A single phenylalanine stands out on this target, with side chains from across our starting nanobody gathered around it. It belongs to a Bacteroidota protein, the extracellular endo-alpha-(1->5)-L-arabinanase C-terminal domain-containing protein. Every structure and outcome we discuss is computed, not measured.

Here is the target: MKHLIAVLLLFGCLSTYAQSGIDGDWKGTRETPNGTMEINYTFKVEGTTLTGIWKTQFGERKIENGKVDGKKFSYTVSFNEMTINNTGELVSDDEIVTKNERGEMKLARVKKEN

And here is the starting nanobody, our binder: QVQLVESGGGLVQAGGSLRLSCAASGSTSGILYMGWYRQAPGKQRELVAAISSEGGTKYGDFVKGRFTISRGNAKNTVYLQMNSLSVEDTAVYYCAALSFGDTPGLEVYWGQGTQVTVSS

Structure prediction before any mutation:
Amino acid sequence: MKHLIAVLLLFGCLSTYAQSGIDGDWKGTRETPNGTMEINYTFKVEGTTLTGIWKTQFGERKIENGKVDGKKFSYTVSFNEMTINNTGELVSDDEIVTKNERGEMKLARVKKEN
Amino acid sequence: QVQLVESGGGLVQAGGSLRLSCAASGSTSGILYMGWYRQAPGKQRELVAAISSEGGTKYGDFVKGRFTISRGNAKNTVYLQMNSLSVEDTAVYYCAALSFGDTPGLEVYWGQGTQVTVSS
């Protein structure tokens, strides 16, 4: 009984980690000529579908057309008749690199303080 | 590049109203948000209001329904209608824009600011 419960919990935890590699809250910062930009993302993966929110100091927007292939993903942001195509890759447990036609940015996982 | 020009600031009695305007020029097709920040002496700059390219709005908690941000027909102009003004609203008000311009990545652009002074 006790050994069976422990095995099920361990198996469940391993499955959760595999599916949540891209899941979570992420923070990107970049220096620009007009000041420092901070962009926050919340990503959720369900199968090959990525959903999420892109947050700035002015407000938030949903990402669109999100797709996941292993550690790589893509999505778009549409506004004012423009569409910005983005790709990303989980390069370590706590680091994503995102790219679009304008450049790239590193995202760090936002963790709750212990 | 985006240039922002504010107008409409000035001196107003407590309880009064002002309407601020901000016009954007230059590479404006990439603007995601426009809005207003303010900075009073000795305080940090704080969000007053923002409006997205789709018309969604956000207000600072201190606004409490007294201010309304709106966009002009051309969508490169935003307005801030400020009602029920009090002395605590005295500050320099800055127009701001978050944009994908001709420069890689997102940029924040700032106007020069317009003084709003509320007298008791």

We number each chain sequentially, without an antibody scheme. That phenylalanine is target F58, and around it sit binder Y33, Y37, A50, A96, L98 and V108. Each mutant is made from, and compared with, the best design so far, the current lead.

## Mutant 1: L98->I

If L98->I is engineered into this binder, the target is predicted to find it a far looser partner. In CDR3, the leucine rests against target M37, T56 and F58. With isoleucine, no reliable binding arrangement emerges. The two are equally large, which suggests that branching near the backbone fits poorly here.

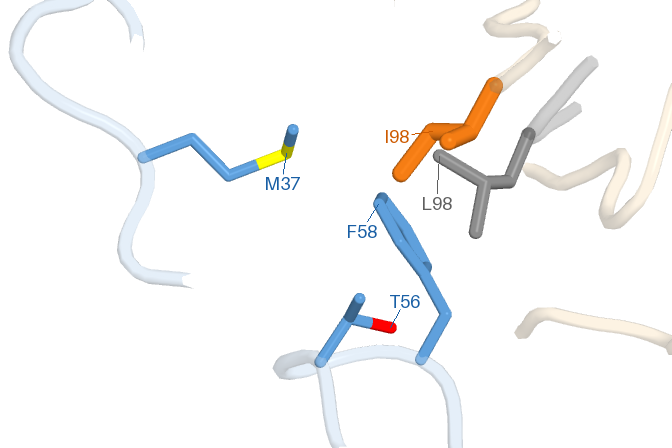
L98->I beside target M37, T56 and F58, with the old side chain gray, the new one orange and target residues blue. In every panel, a dashed line is a polar contact in that particular model; the text counts only contacts that most of the models share.

## Mutant 2: K58->N

Carrying K58->N, the binder is expected to bind more strongly than the current lead. This CDR2 lysine only grazes target Q57, F58 and G59, whereas asparagine hydrogen-bonds to the backbone of target F58. The short amide seems to have just the reach needed, and we carry it forward.

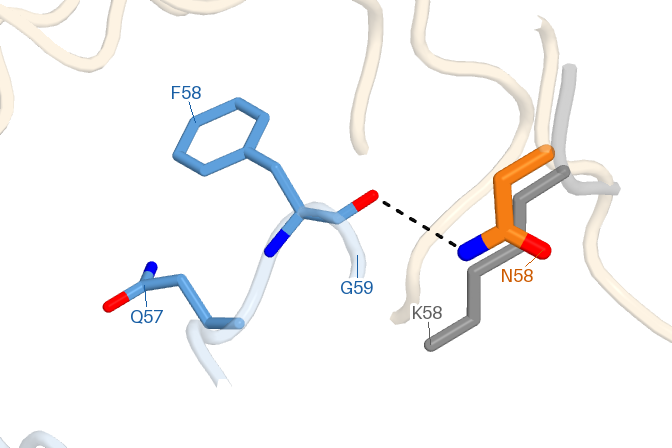
K58->N beside target Q57, F58 and G59.

## Mutant 3: N58->D

Relative to the current lead, N58->D is predicted to disfavor complex formation severely. The bond to the target F58 backbone gives way to an uncertain pose. Aspartate resembles asparagine in shape but is charged and lacks its hydrogen-bond donor, so a neutral donor is probably what suits this spot.

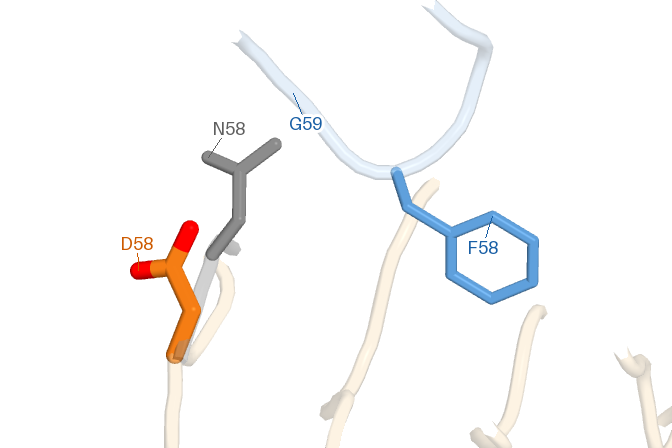
N58->D beside target F58 and G59.

## Mutant 4: Y33->T

The Y33->T mutant is one to drop, with far worse predicted binding. The CDR1 tyrosine lies across target F58, G59 and R61, and with threonine the binder cannot be placed confidently. Presumably a small side chain cannot replace that broad aromatic surface.

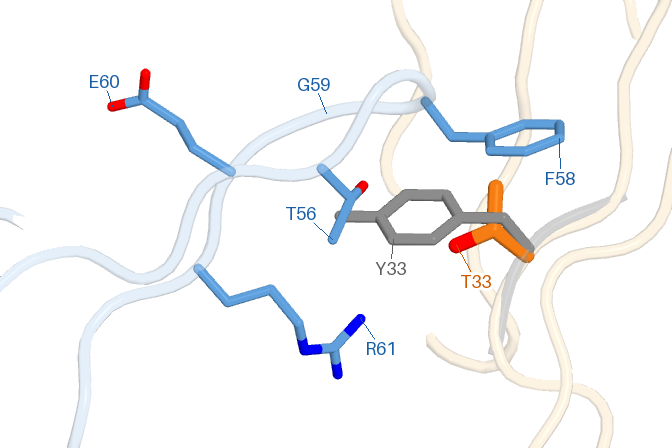
Y33->T, laid onto the earlier design's pose, near target F58, G59 and R61.

## Mutant 5: S52->E

If we introduce S52->E, the target is expected to find a looser partner. The CDR2 serine scarcely reaches target R61, while glutamate forms a salt bridge with it. That contact does not explain the loss, though crowding another charge near binder E54 might.

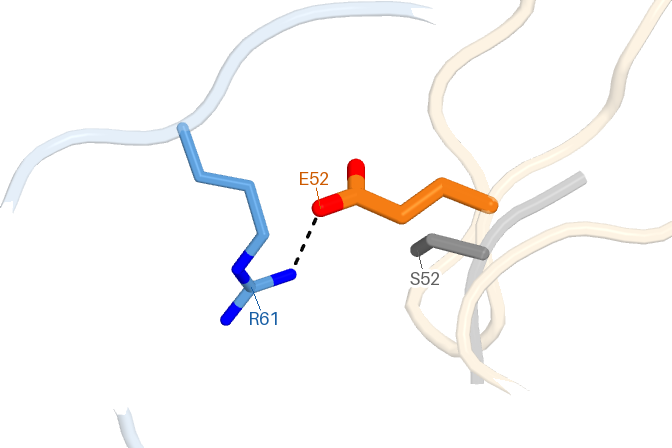
S52->E beside target R61.

## Mutant 6: E107->L

Carrying E107->L, the binder is predicted to be weaker. This CDR3 position trades packing against target T32 for packing against R30. Both neighbors are polar, so a hydrocarbon may be a poor substitute for the carboxylate.

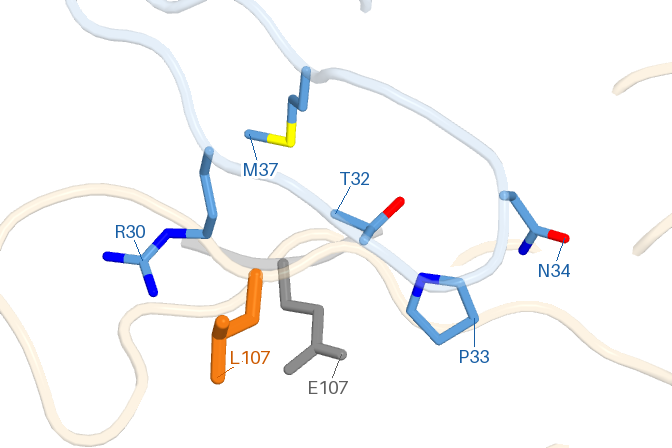
E107->L near target R30, T32 and N34.

## Mutant 7: V108->M

Relative to the current lead, V108->M disfavors the modelled complex. The CDR3 valine sits against target M37 and F58. Methionine keeps F58, exchanges M37 for Q57 and bonds through its backbone to target N34. Contacts shift elsewhere too, with binder E54 leaving target F79, so the longer chain may nudge the whole interface.

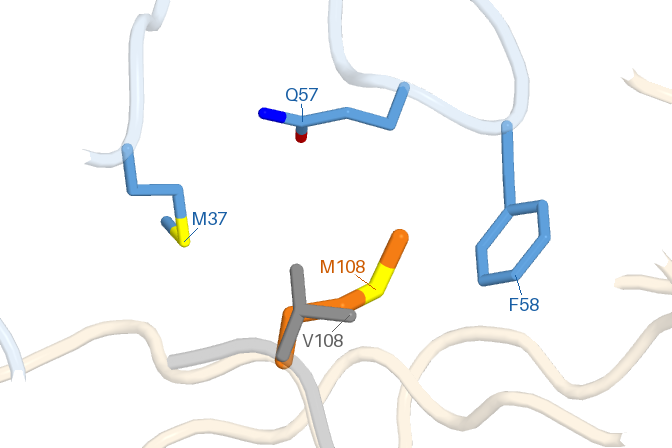
V108->M beside target M37, Q57 and F58.

## Mutant 8: F100->A

The F100->A mutant brings no predicted gain or loss, so the current lead stays. The CDR3 ring touches target F79 and I84, while alanine instead makes a backbone hydrogen bond to target R102. Apparently the ring contributes little, or the new bond compensates.

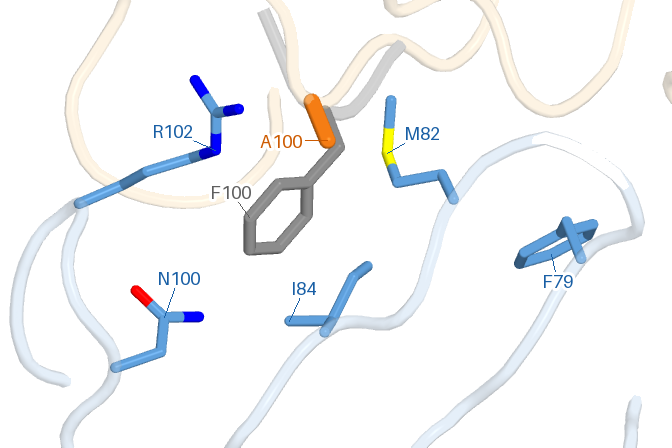
F100->A near target F79, I84 and R102.

## Mutant 9: L32->R

If L32->R is built in, the target is predicted to hold the binder more loosely. The CDR1 leucine nestles against target W54 and F79, whereas arginine meets F79 and M82. These are hydrophobic neighbors, likely poor company for a charge.

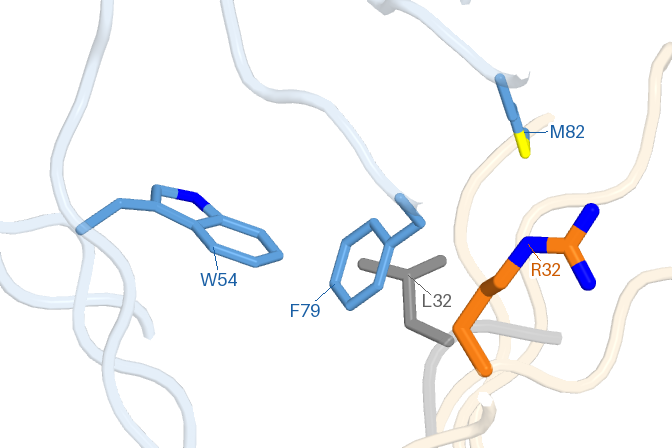
L32->R beside target W54, F79 and M82.

## Mutant 10: P104->I

Carrying P104->I, the binder is expected to bind about as well as the current lead, which we keep. The CDR3 proline contacts target R102 and G103, and its backbone bonds to target R30. Isoleucine reverses the roles, leaning on R30 and bonding backbone to backbone with R102, seemingly an even trade.

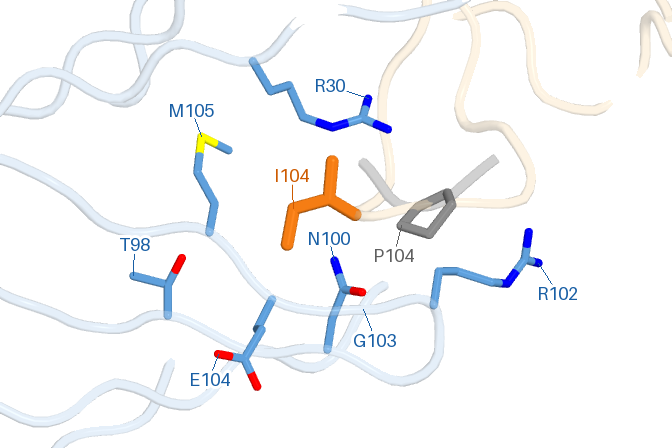
P104->I near target R30, R102 and G103.

## Mutant 11: S29->I

Relative to the current lead, S29->I leaves predicted complex formation essentially unaffected. The CDR1 serine just brushes target F79 and M82. Isoleucine settles against M82 and adds a backbone hydrogen bond to target N80. These extra contacts bring no evident benefit, and serine stays.

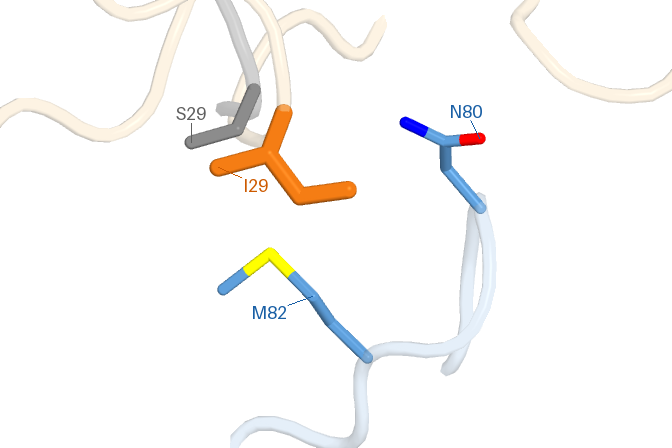
S29->I beside target N80 and M82.

## Mutant 12: G56->E

The G56->E mutant is a keeper, predicted to bind better, and becomes the current lead. The CDR2 glycine has no lasting contact, while glutamate forms a salt bridge with target R61. Packing also shifts elsewhere, but the charge pair is the likeliest cause. Compare binder position 52, where bridging to the same arginine accompanies a loss: placement seems to matter.

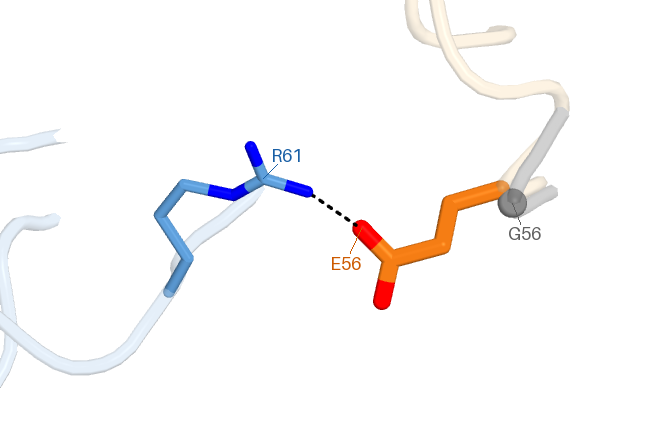
G56->E beside target R61.

## Mutant 13: E107->T

If E107->T goes in, we expect a looser partner for the target. The glutamate now touches target T32 and hydrogen-bonds to N34. Threonine keeps only T32, and contacts rearrange across the other loops. Since leucine also falls short, this position may want both reach and polarity.

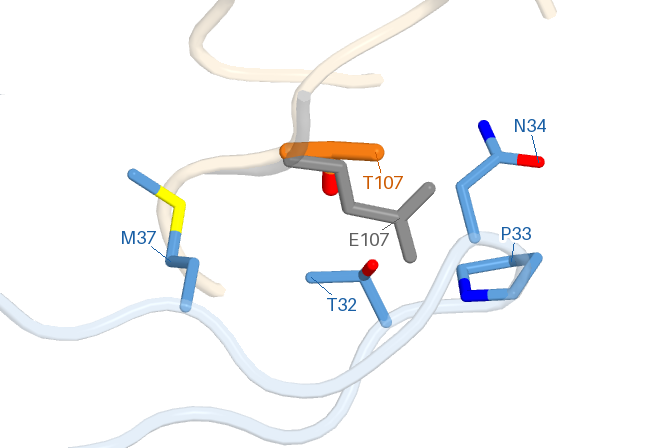
E107->T near target T32, P33 and N34.

## Mutant 14: L32->N

Carrying L32->N, the binder is predicted to be far weaker. In the current lead, leucine lies against target F79 and M82, but asparagine yields no dependable pose. As with arginine, a polar group appears unsuited to this greasy patch.

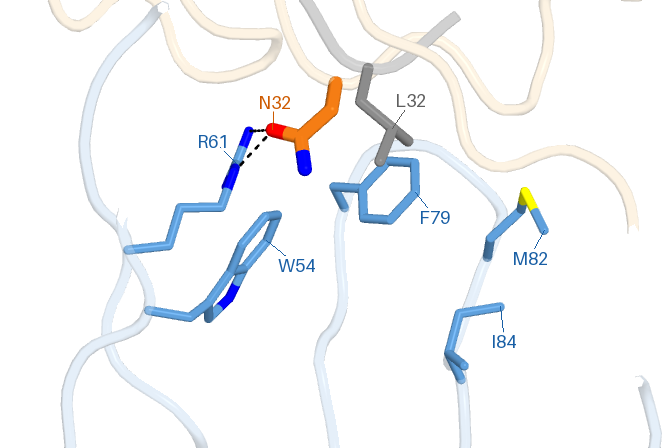
L32->N near target W54, F79 and M82.

## Mutant 15: F100->N

Relative to the current lead, F100->N leaves computed binding about the same and is not adopted. The ring now contacts target M82, I84 and R102. Asparagine retains I84 and bonds through its backbone to R102. Together with alanine, this suggests a tolerant position.

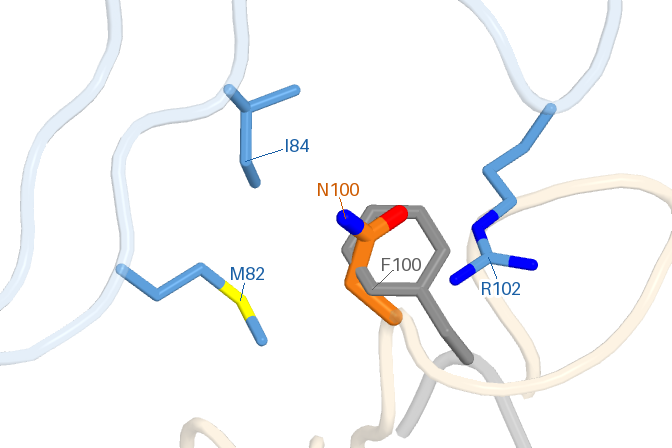
F100->N beside target M82, I84 and R102.

## Mutant 16: E56->Q

The E56->Q mutant is one to drop, with weaker predicted binding. The salt bridge to target R61 disappears, and glutamine merely skims target E60. Because size hardly changes, this supports the idea that the negative charge matters.

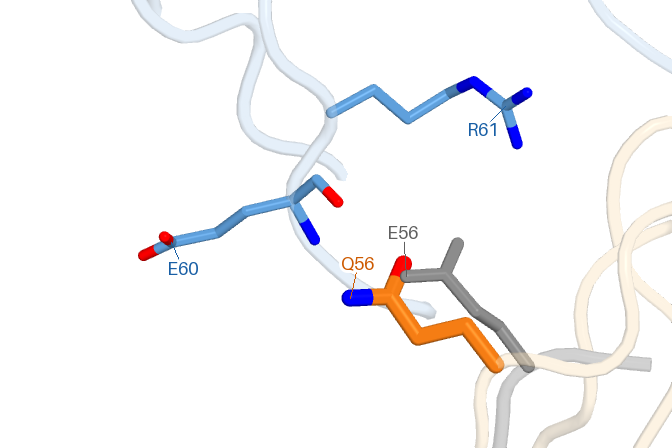
E56->Q beside target E60 and R61.

## Mutant 17: P104->R

If P104->R is engineered in, the target is predicted to find a tighter partner, and we carry it forward. Proline now touches only target R102. Arginine reaches target P33 and restores the backbone bond to R30. Nearby, binder F100 gains target N100, and the backbone of binder D102 bonds to target R102. Since isoleucine brings no gain, the benefit may come from arginine's reach and a resettled loop.

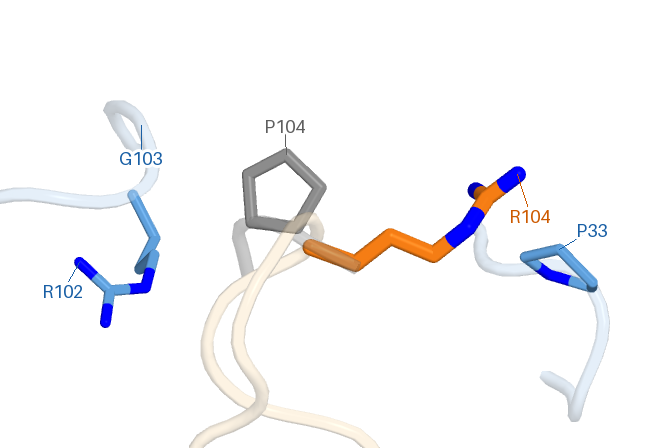
P104->R near target P33, R102 and G103.

## Mutant 18: L32->F

Carrying L32->F, the binder is expected to be weaker than the current lead. Leucine now touches only target F79, while phenylalanine adds W54 and R61. However, binder Y33 loses target F79, and binder D102 loses its bond to target R102. The ring may be too bulky, so hydrophobicity alone seems insufficient.

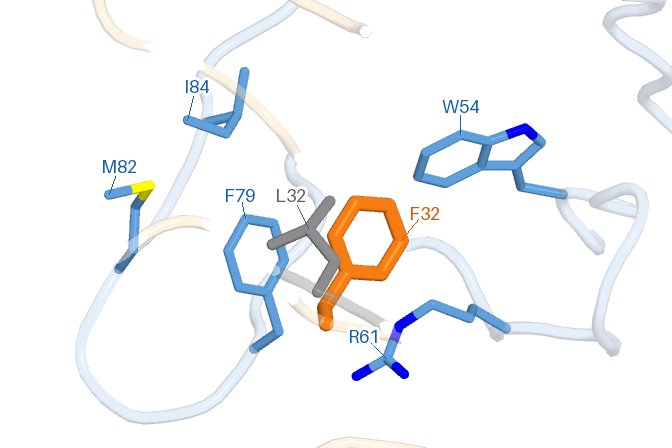
L32->F near target W54, R61 and F79.

## What this target wants

The best design overall combines K58->N, G56->E and P104->R. It is predicted to bind far better than the start, with a confidently modelled interface.

Here is its sequence: QVQLVESGGGLVQAGGSLRLSCAASGSTSGILYMGWYRQAPGKQRELVAAISSEGETNYGDFVKGRFTISRGNAKNTVYLQMNSLSVEDTAVYYCAALSFGDTRGLEVYWGQGTQVTVSS

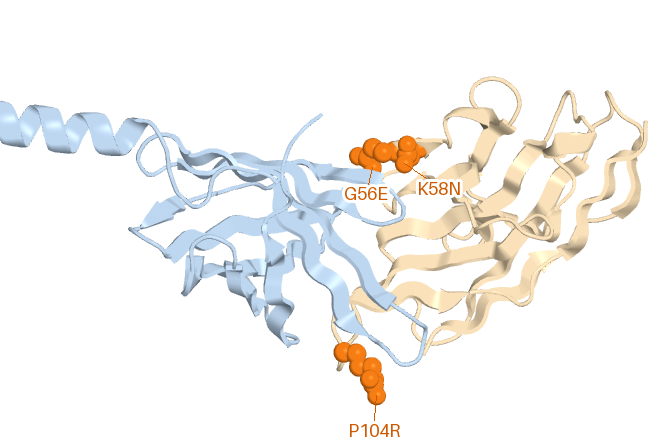
The final complex, with the target pale blue, the binder pale orange and the side chains changed from the start as orange spheres.

The predictions favor a close fit around target F58: on the binder, an aromatic Y33, a leucine at 98, a compact V108 and a neutral amide at 58 to bond with the target backbone. Against target F79, they favor a medium-sized hydrophobic side chain, binder L32.

Around that core, they favor a glutamate at binder position 56 to pair with target R61, an arginine at 104 reaching target P33, and a glutamate at 107 beside target T32 and N34. Binder positions 29 and 100 tolerate the substitutions tried.

They argue against acids at binder positions 52 and 58, polar or bulkier residues at 32, and reshaping the side chains that pack around target F58. Added contacts alone do not ensure better predicted binding: each side chain has to suit its place.